# Fitting a minibinder to an Asp23/Gls24 family protein

The target is an Asp23/Gls24 family envelope stress response protein from Actinomycetes, or possibly one domain of it.

Target sequence: MTVQRPDEADTWISDAAAHLEHGDEGVVLERLGPRLRSATRLGVPIATDDPGIEINERAIRQLIARAIDRRCRRDVAAIHITTDHGSVRRIRVEMVARYGDQIGAMSEQVREAVRGRLGSLRITVADCVDVMWVDVQPVDPASPADQPHSIPG

Starting design: SVLLKISPSGKGGYSIYFYVEDNIVKLELYPVNPPNQPNQPSPEEIRKRFKRGLEIALNILEDALEDPKIKNKKEIEESIRQIKAMIKALQ

Structure prediction before any mutation:
């Protein structure tokens, strides 16, 4: 049987509603309720070097993927985080290559992007950051035609 | 829109959530109980942790501005200004 602190999330949401009534300019509360509570249950908390501060695992995966996209301009197929009592041990990044990619050099760039992003978040990786290349996209230099983006004329 | 929610925490713990949905950034600094805290933190320790949480949130939001696909950059810039003011007030 789970004896939960279920009302801390509910108390936080009630406090958010009260803050909105007296709220700050420039911060807008939008759609907190049940969806926010569900999102908080989906991620494992990841420890920083401050014992009072943690970052949700889903947030870490998104931030890593964004750092890789910015540095390398390549898609991330998956990010697997192995933890030991909330502390990150290992990160495995599964990448999608394009024909002609310099895989060795790009792997180093991916590892640097991951380590740099985690360092700025004060997260230590105890073991390693592994990069695996799990697919190769056909060469299409003019268009990301398979993307949900609109294609400009 | 960007949401920065800050609730008082008697235990002084925070969990950070970051969401990008349809190229709209949302960030929350959500209060939690720290996992292992044998003594009550002092008010000064609580303030320092809050400041540290805001600094991490600032780092995340400043990084988000570098993505040309993000649609709510003006709201992010406003939130950054508010976070910087709060950090300055907390020393």
């Amino acid at each position: 049987m789970t004896v939960q602190r279920p009302d801390e999330a509910d108390t936080w949401i009630s406090d958010a509603a009260a803050h909105l009534e007296h709220g700050d300019e420039g911060v807008v509360l939008e759609r907190l309720g049940p969806r926010l509570r569900s999102a908080t249950r989906l991620g494992v908390p990841i420890a920083t070097d401050d014992p009072g501060i943690e970052i949700n695992e889903r947030a870490i995966r998104q931030l890593i993927a964004r750092a890789i996209d910015r540095r390398c301009r390549r898609d991330v197929a998956a990010i697997h985080i192995t933890t030991d009592h909330g502390s990150v041990r290992r990160i495995r990044v599964e990448m999608v290559a394009r024909y002609g990619d310099q895989i060795g050099a790009m792997s180093e760039q991916v590892r640097e992007a991951v380590r740099g992003r985690l360092g700025s978040l004060r997260i230590t990786v105890a073991d390693c950051v592994d990069v695996m290349w799990v697919d190769v996209q056909p060469v299409d230099p003019a268009s990301p035609a398979d993307q949900p983006h609109s294609i400009p004329g | 829109s960007v949401l920065l929610k800050i609730s008082p925490s008697g235990k002084g713990g925070y969990s950070i959530y970051f969401y990008v949905e349809d190229n709209i950034v949302k960030l929350e600094l959500y209060p939690v109980n720290p996992p292992n805290q044998p003594n009550q933190p002092s008010p000064e320790e609580i303030r320092k942790r809050f400041k540290r949480g805001l600094e991490i949130a600032l780092n995340i939001l400043e990084d988000a501005l570098e993505d040309p696909k993000i649609k709510n950059k003006k709201e992010i810039e406003e939130s950054i200004r508010q976070i910087k003011a709060m950090i300055k007030a907390l020393q």

The 91-residue binder lays its second strand alongside a target strand, with Tyr14 and Ile16 making backbone hydrogen bonds to target Gly52, Glu54 and Asn56. Its first helix covers the neighboring surface and reaches several target arginines. All the complexes here are models, and every binding outcome is a prediction drawn from them.

## The pairing strand and its surroundings

Problem: Trial 1 makes Tyr19Phe in the binder's second strand. Does the hydroxyl matter?

Solution: The variant scores level with the start, which stays the best design so far. Both rings graze target Gln62, and Phe19 also brushes target Arg41, so the hydroxyl seems dispensable. The binder shifts on the target, as it does in every trial.

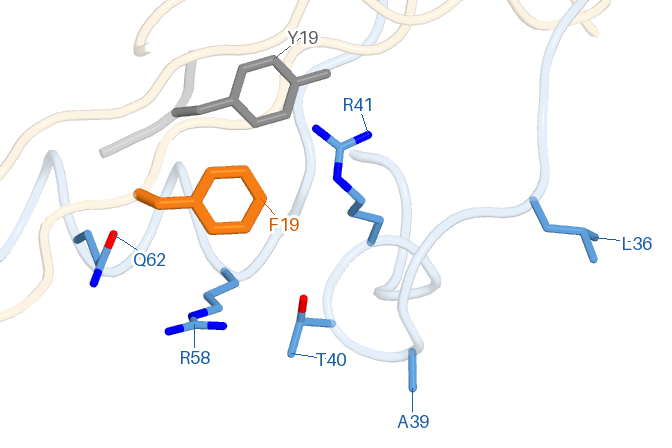
Tyr19Phe near target Arg41, Arg58 and Gln62, with the old side chain gray, the new one orange and target residues blue. Each close-up shows one of several predicted models, with close polar atoms joined by dashes; the text counts only contacts that most of the models share.

Problem: Trial 2 combines Leu4Ile in the first strand with Ser79Asp in the second helix. What follows?

Solution: The pair scores far below the start and is dropped. Neither position holds a steady target contact, before or after. Binder Ser15 and Tyr17 lose their packing against target Glu54 and Asn56, but the contacts do not explain why.

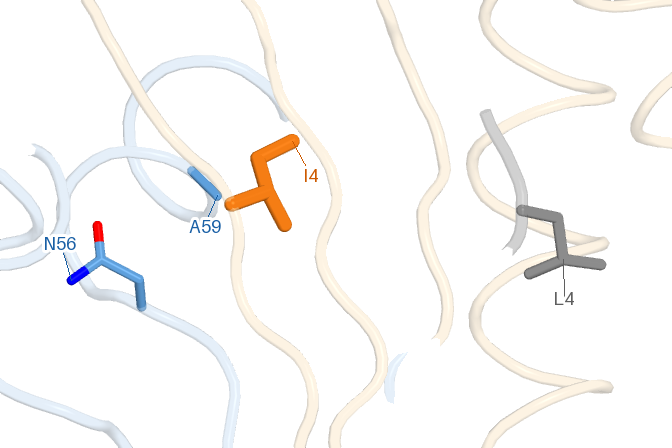
Leu4Ile with target Asn56 and Ala59.

Problem: How does Ser1Thr, at the tip of the first strand, fare in trial 3?

Solution: It ties with the start and is not kept. Neither residue engages the target steadily, so the added methyl group has little to act on.

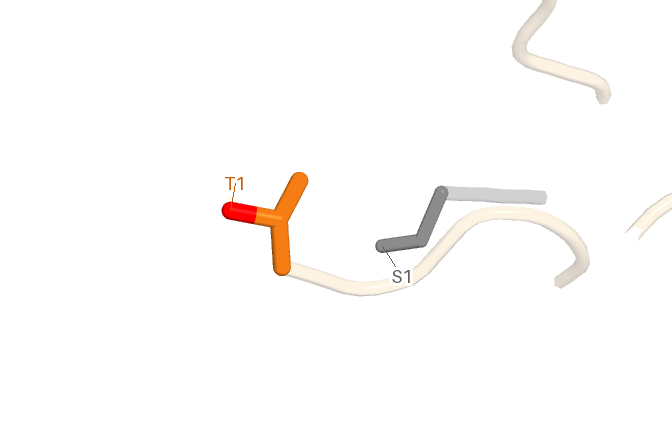
Ser1Thr, with no target residue close enough to draw.

## The binder's helices

Problem: Trial 4 adds a positive charge to the second helix with Gln82Lys. Does it register?

Solution: The score is about unchanged, and Gln82 stays. Neither side chain has a stable target partner. A new salt bridge elsewhere, from binder Lys5 to target Glu21, brings no evident gain.

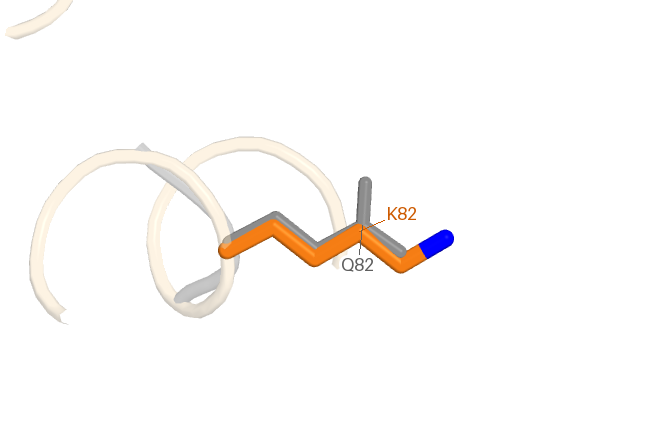
Gln82Lys, with no target residue within drawing range.

Problem: What does one methyl group do in trial 5, Gly53Ala in the first helix?

Solution: This design scores above the start and becomes the best design so far. Glycine only grazes target Ile53, whereas alanine rests against it. The methyl probably fills a small hydrophobic gap, and alanine also favors a helix more than glycine does.

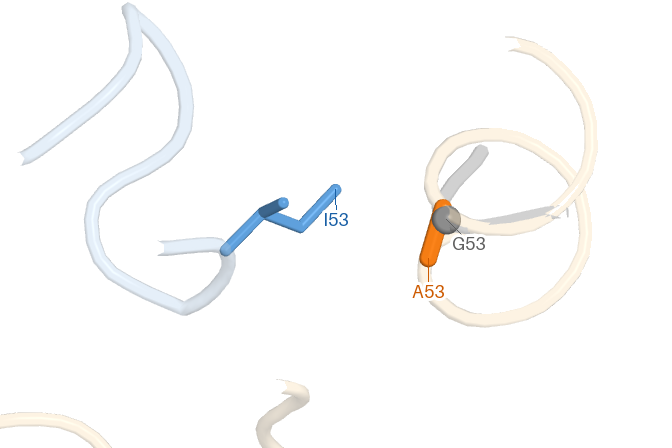
Gly53Ala beside target Ile53.

Problem: Trial 6 puts Ile56Met and Asp63Pro into the same helix. How do they compare?

Solution: Together they score far below the best design so far and are discarded. Ile56 leans on target Arg122, and Met56 also reaches target Thr48, Ile53, Ile55 and Leu121. However, Pro63 gives up the salt bridges Asp63 makes to target Arg70 and Arg117. Lost charge pairing and proline's tendency to break helices are plausible causes, though neither mutation is tested alone.

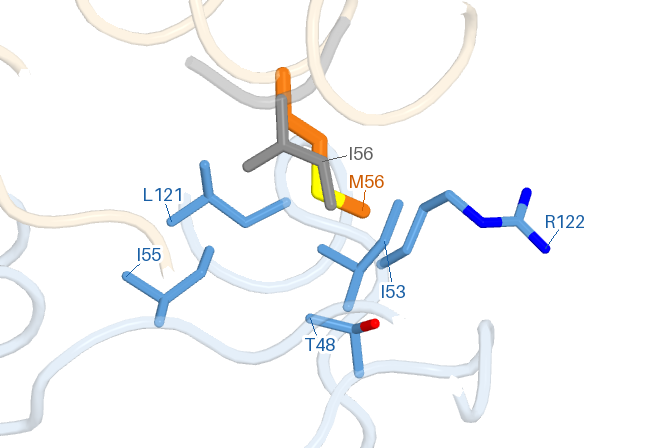
Ile56Met among target Thr48, Ile53, Ile55, Leu121 and Arg122.

## The sheet and nearby positions

Problem: Trial 7 pairs Lys5Arg in the first strand with Phe18Asp in the second. What is the effect?

Solution: The result falls below the best design so far and is set aside. Arg5 loses the salt bridge Lys5 makes to target Glu30 in that design. Asp18 stays against target Ala59 but loses the ring's contact with target Leu63. It gains a salt bridge to target Arg66, while binder Asp67 loses its own. Reduced hydrophobic packing may contribute, but either mutation could be responsible.

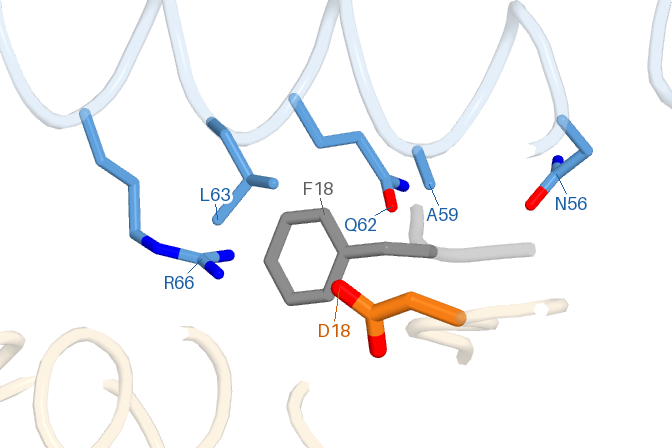
Phe18Asp near target Ala59, Leu63 and Arg66.

Problem: What comes of Ser15Leu, on the pairing strand, in trial 8?

Solution: It scores on a par with the best design so far, so serine remains. Leucine keeps serine's contact with target Glu54 and adds target Pro45 and Ile55. Touching more residues does not necessarily improve the prediction.

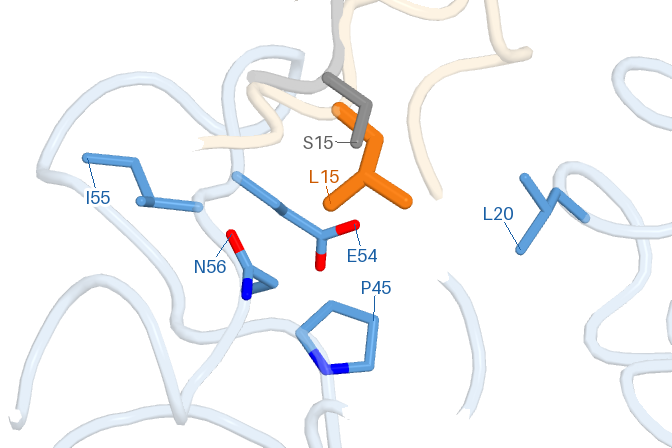
Ser15Leu near target Pro45, Glu54 and Ile55.

Problem: Does Ser7Pro, in a binder loop, change anything in trial 9?

Solution: The score holds about even, and the mutation is not adopted here. Proline restricts the backbone, but neither residue makes lasting contact with the target.

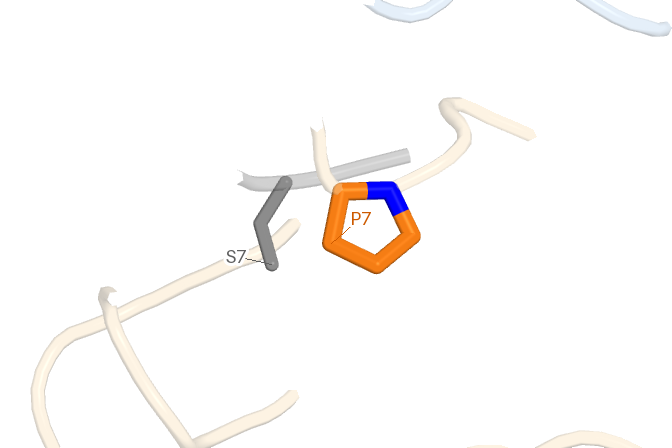
Ser7Pro, with no target residue near enough to show.

## The first helix and the hydrophobic patch

Problem: Can lysine stand in for arginine in trial 10, Arg52Lys in the first helix?

Solution: The two score alike, and arginine is retained. Both form a salt bridge with target Asp50 and lie against the like-charged target Arg122, while lysine also touches target Ile53. Either positive side chain appears to serve.

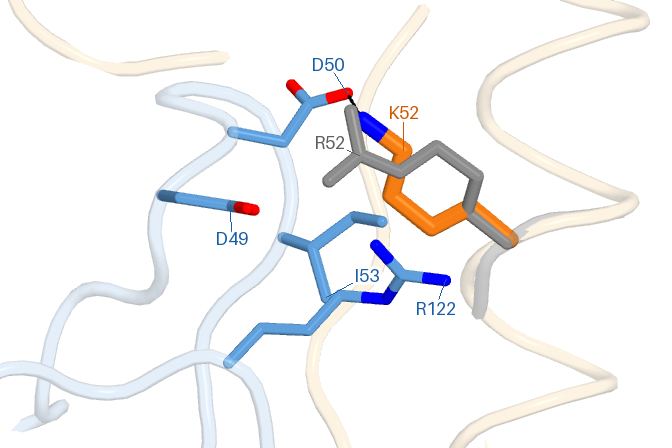
Arg52Lys with target Asp49, Asp50, Ile53 and Arg122.

Problem: Trial 11 replaces two prolines, with Pro34Trp in a loop and Pro43Ile in the first helix. Where does it land?

Solution: It lands far below the best design so far, and both prolines stay. Pro34 skims target Gly52, whereas Trp34 presses against target Pro51 and Gly52. Ile43 adds a faint touch on target Trp12. These gains do not explain the drop; the prolines may help shape the binder's backbone.

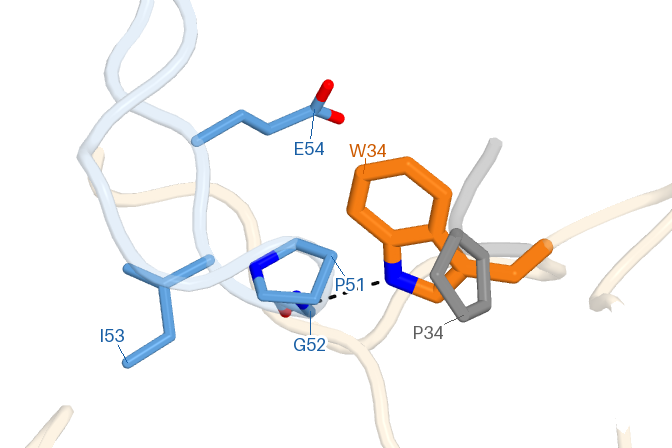
Pro34Trp near target Pro51 and Gly52.

Problem: Trial 12 makes Phe18Ile in the second strand. Is one hydrophobic residue as good as another?

Solution: Isoleucine scores far below phenylalanine and is rejected. It preserves the backbone hydrogen bond to target Asn56 and the contact with target Ala59 but, like Asp18, misses target Leu63. The ring's reach across this patch seems to matter.

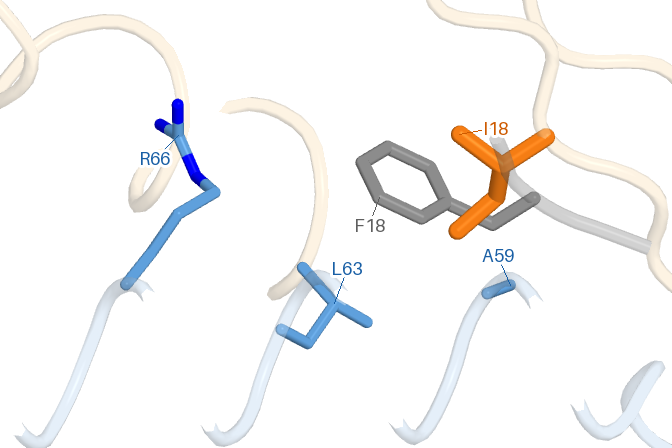
Phe18Ile facing target Ala59, Leu63 and Arg66.

Problem: What happens in trial 13, with Pro43Leu and Ile60Ala in the first helix?

Solution: The score sinks far below the best design so far, and neither is kept. Position 43 has no steady target contact with either residue. Ile60 spans target Leu63 and Leu121, but alanine reaches only Leu63, possibly leaving a cavity. Pro43 is also replaced in trial 11, so its loss remains another suspect.

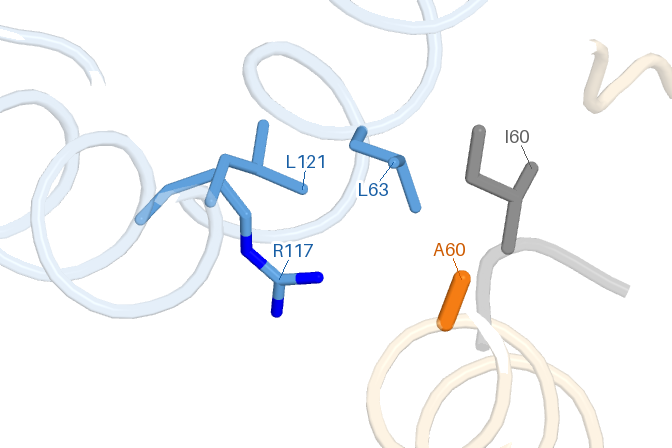
Ile60Ala with target Leu63, Arg117 and Leu121.

## Around the interface rim

Problem: Trial 14 joins Leu4Ile in the first strand to Met86Leu in the second helix. How does it score?

Solution: It roughly matches the best design so far and is not carried forward. Ile4 brushes target Leu29, and Leu86 loses methionine's contact with target Ala16. That Ile4 is tolerated here casts suspicion on Ser79Asp in trial 2, without isolating it.

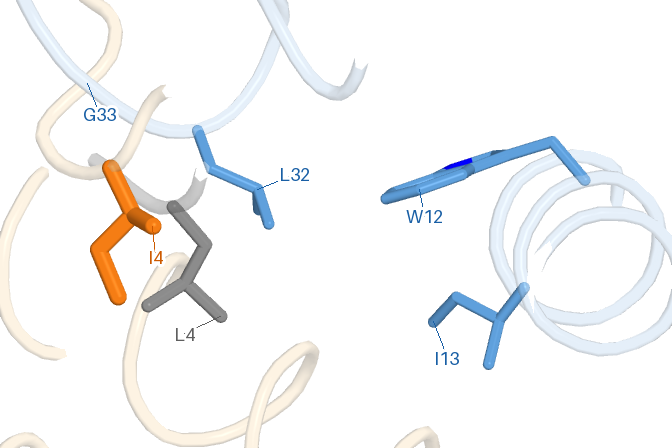
Leu4Ile near target Trp12, Ile13, Leu32 and Gly33.

Problem: Trial 15 combines Ser7Pro in a loop with Lys26His in the third strand. What results?

Solution: The pair scores above the best design so far and takes its place, joining Ala53. Pro7 still has no steady target contact. His26 lightly touches target Arg31, where lysine had no stable partner. Since Ser7Pro alone made little difference, histidine or the combination probably accounts for the gain. Removing a positive charge near target arginines might help, but the contacts say little.

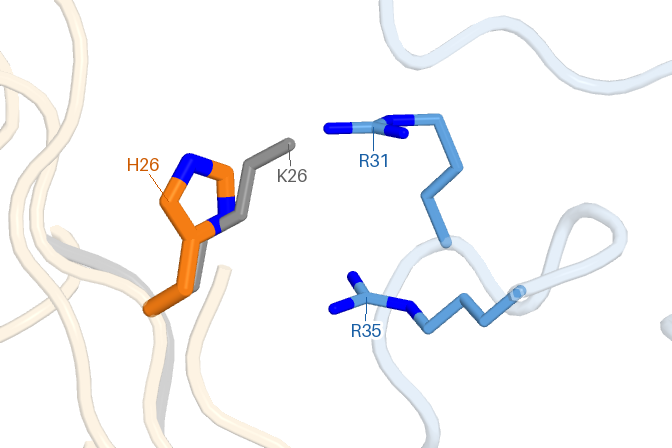
Lys26His near target Arg31 and Arg35.

## Loops and the strand–helix face

Problem: How does another loop proline, Asn33Pro, do in trial 16?

Solution: It scores about the same as the best design so far, and Asn33 stays. Neither residue settles against the target, which is consistent with a tolerant position.

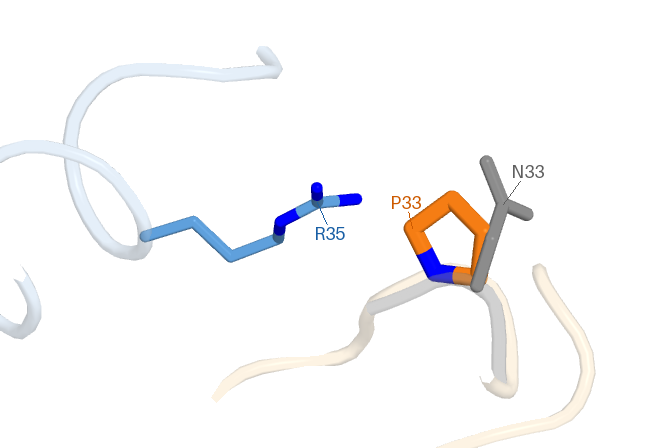
Asn33Pro with target Arg35.

Problem: Trial 17 makes Phe18Ile with Pro7 and His26 now present. What happens in this setting?

Solution: Once again it scores far below the best design so far, so phenylalanine is kept. Isoleucine holds on to target Asn56 and Ala59 but loses target Leu63, strengthening the case for the longer, aromatic side chain.

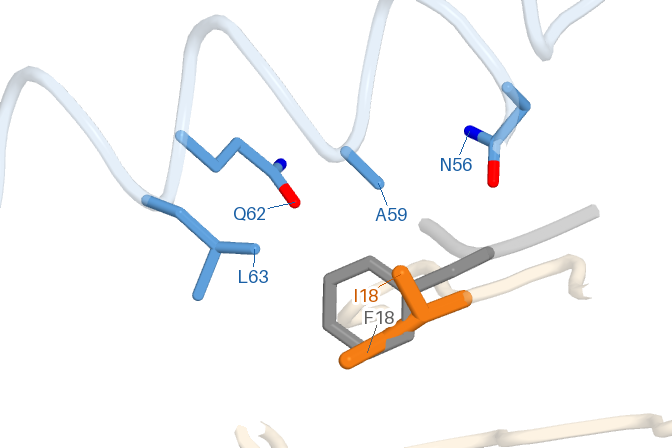
Phe18Ile with target Asn56, Ala59, Gln62 and Leu63.

Problem: Trial 18 brings a negative charge into the first helix with Ile46Glu. Does it matter?

Solution: The score scarcely moves, and the mutation is left out. Despite their different chemistry, neither side chain contacts the target consistently.

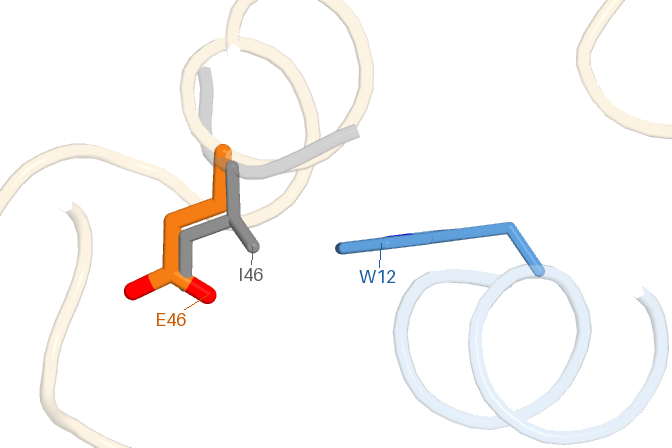
Ile46Glu with target Trp12.

## What this target wants

The overall best design comes from trial 15 and carries Ser7Pro, Lys26His and Gly53Ala. It scores far above the start, and its interface is predicted with confidence.

Final design: SVLLKIPPSGKGGYSIYFYVEDNIVHLELYPVNPPNQPNQPSPEEIRKRFKRALEIALNILEDALEDPKIKNKKEIEESIRQIKAMIKALQ

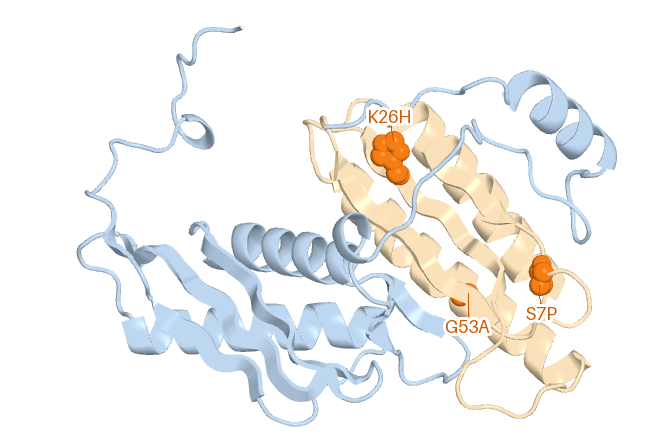
The final complex, with the target pale blue, the binder pale orange and side chains that differ from the start as orange spheres.

The predictions favor a binder strand that pairs through the backbones of Tyr14, Ile16 and Phe18 with target Gly52, Glu54 and Asn56. Beside it, they favor hydrophobic packing: phenylalanine at binder position 18 reaching target Ala59 and Leu63, alanine rather than glycine at 53 against target Ile53, and probably a full-sized side chain at 60 spanning target Leu63 and Leu121.

Complementary charges surround this core in the model. Binder Arg49 and Arg52 pair with target Asp50, and lysine also serves at 52. Binder Asp63 meets target Arg66, Arg70 and Arg117, and Asp67 also pairs with Arg66. At the rim, His26 is favored in company with Pro7.

The clearest thing to avoid is replacing Phe18 with a side chain that falls short of target Leu63. Proline at 63, alanine at 60, aspartate at 79 and replacement of Pro34 or Pro43 also deserve caution, although each appears only in paired mutations. Extra contacts alone, as with leucine at 15, need not strengthen predicted binding.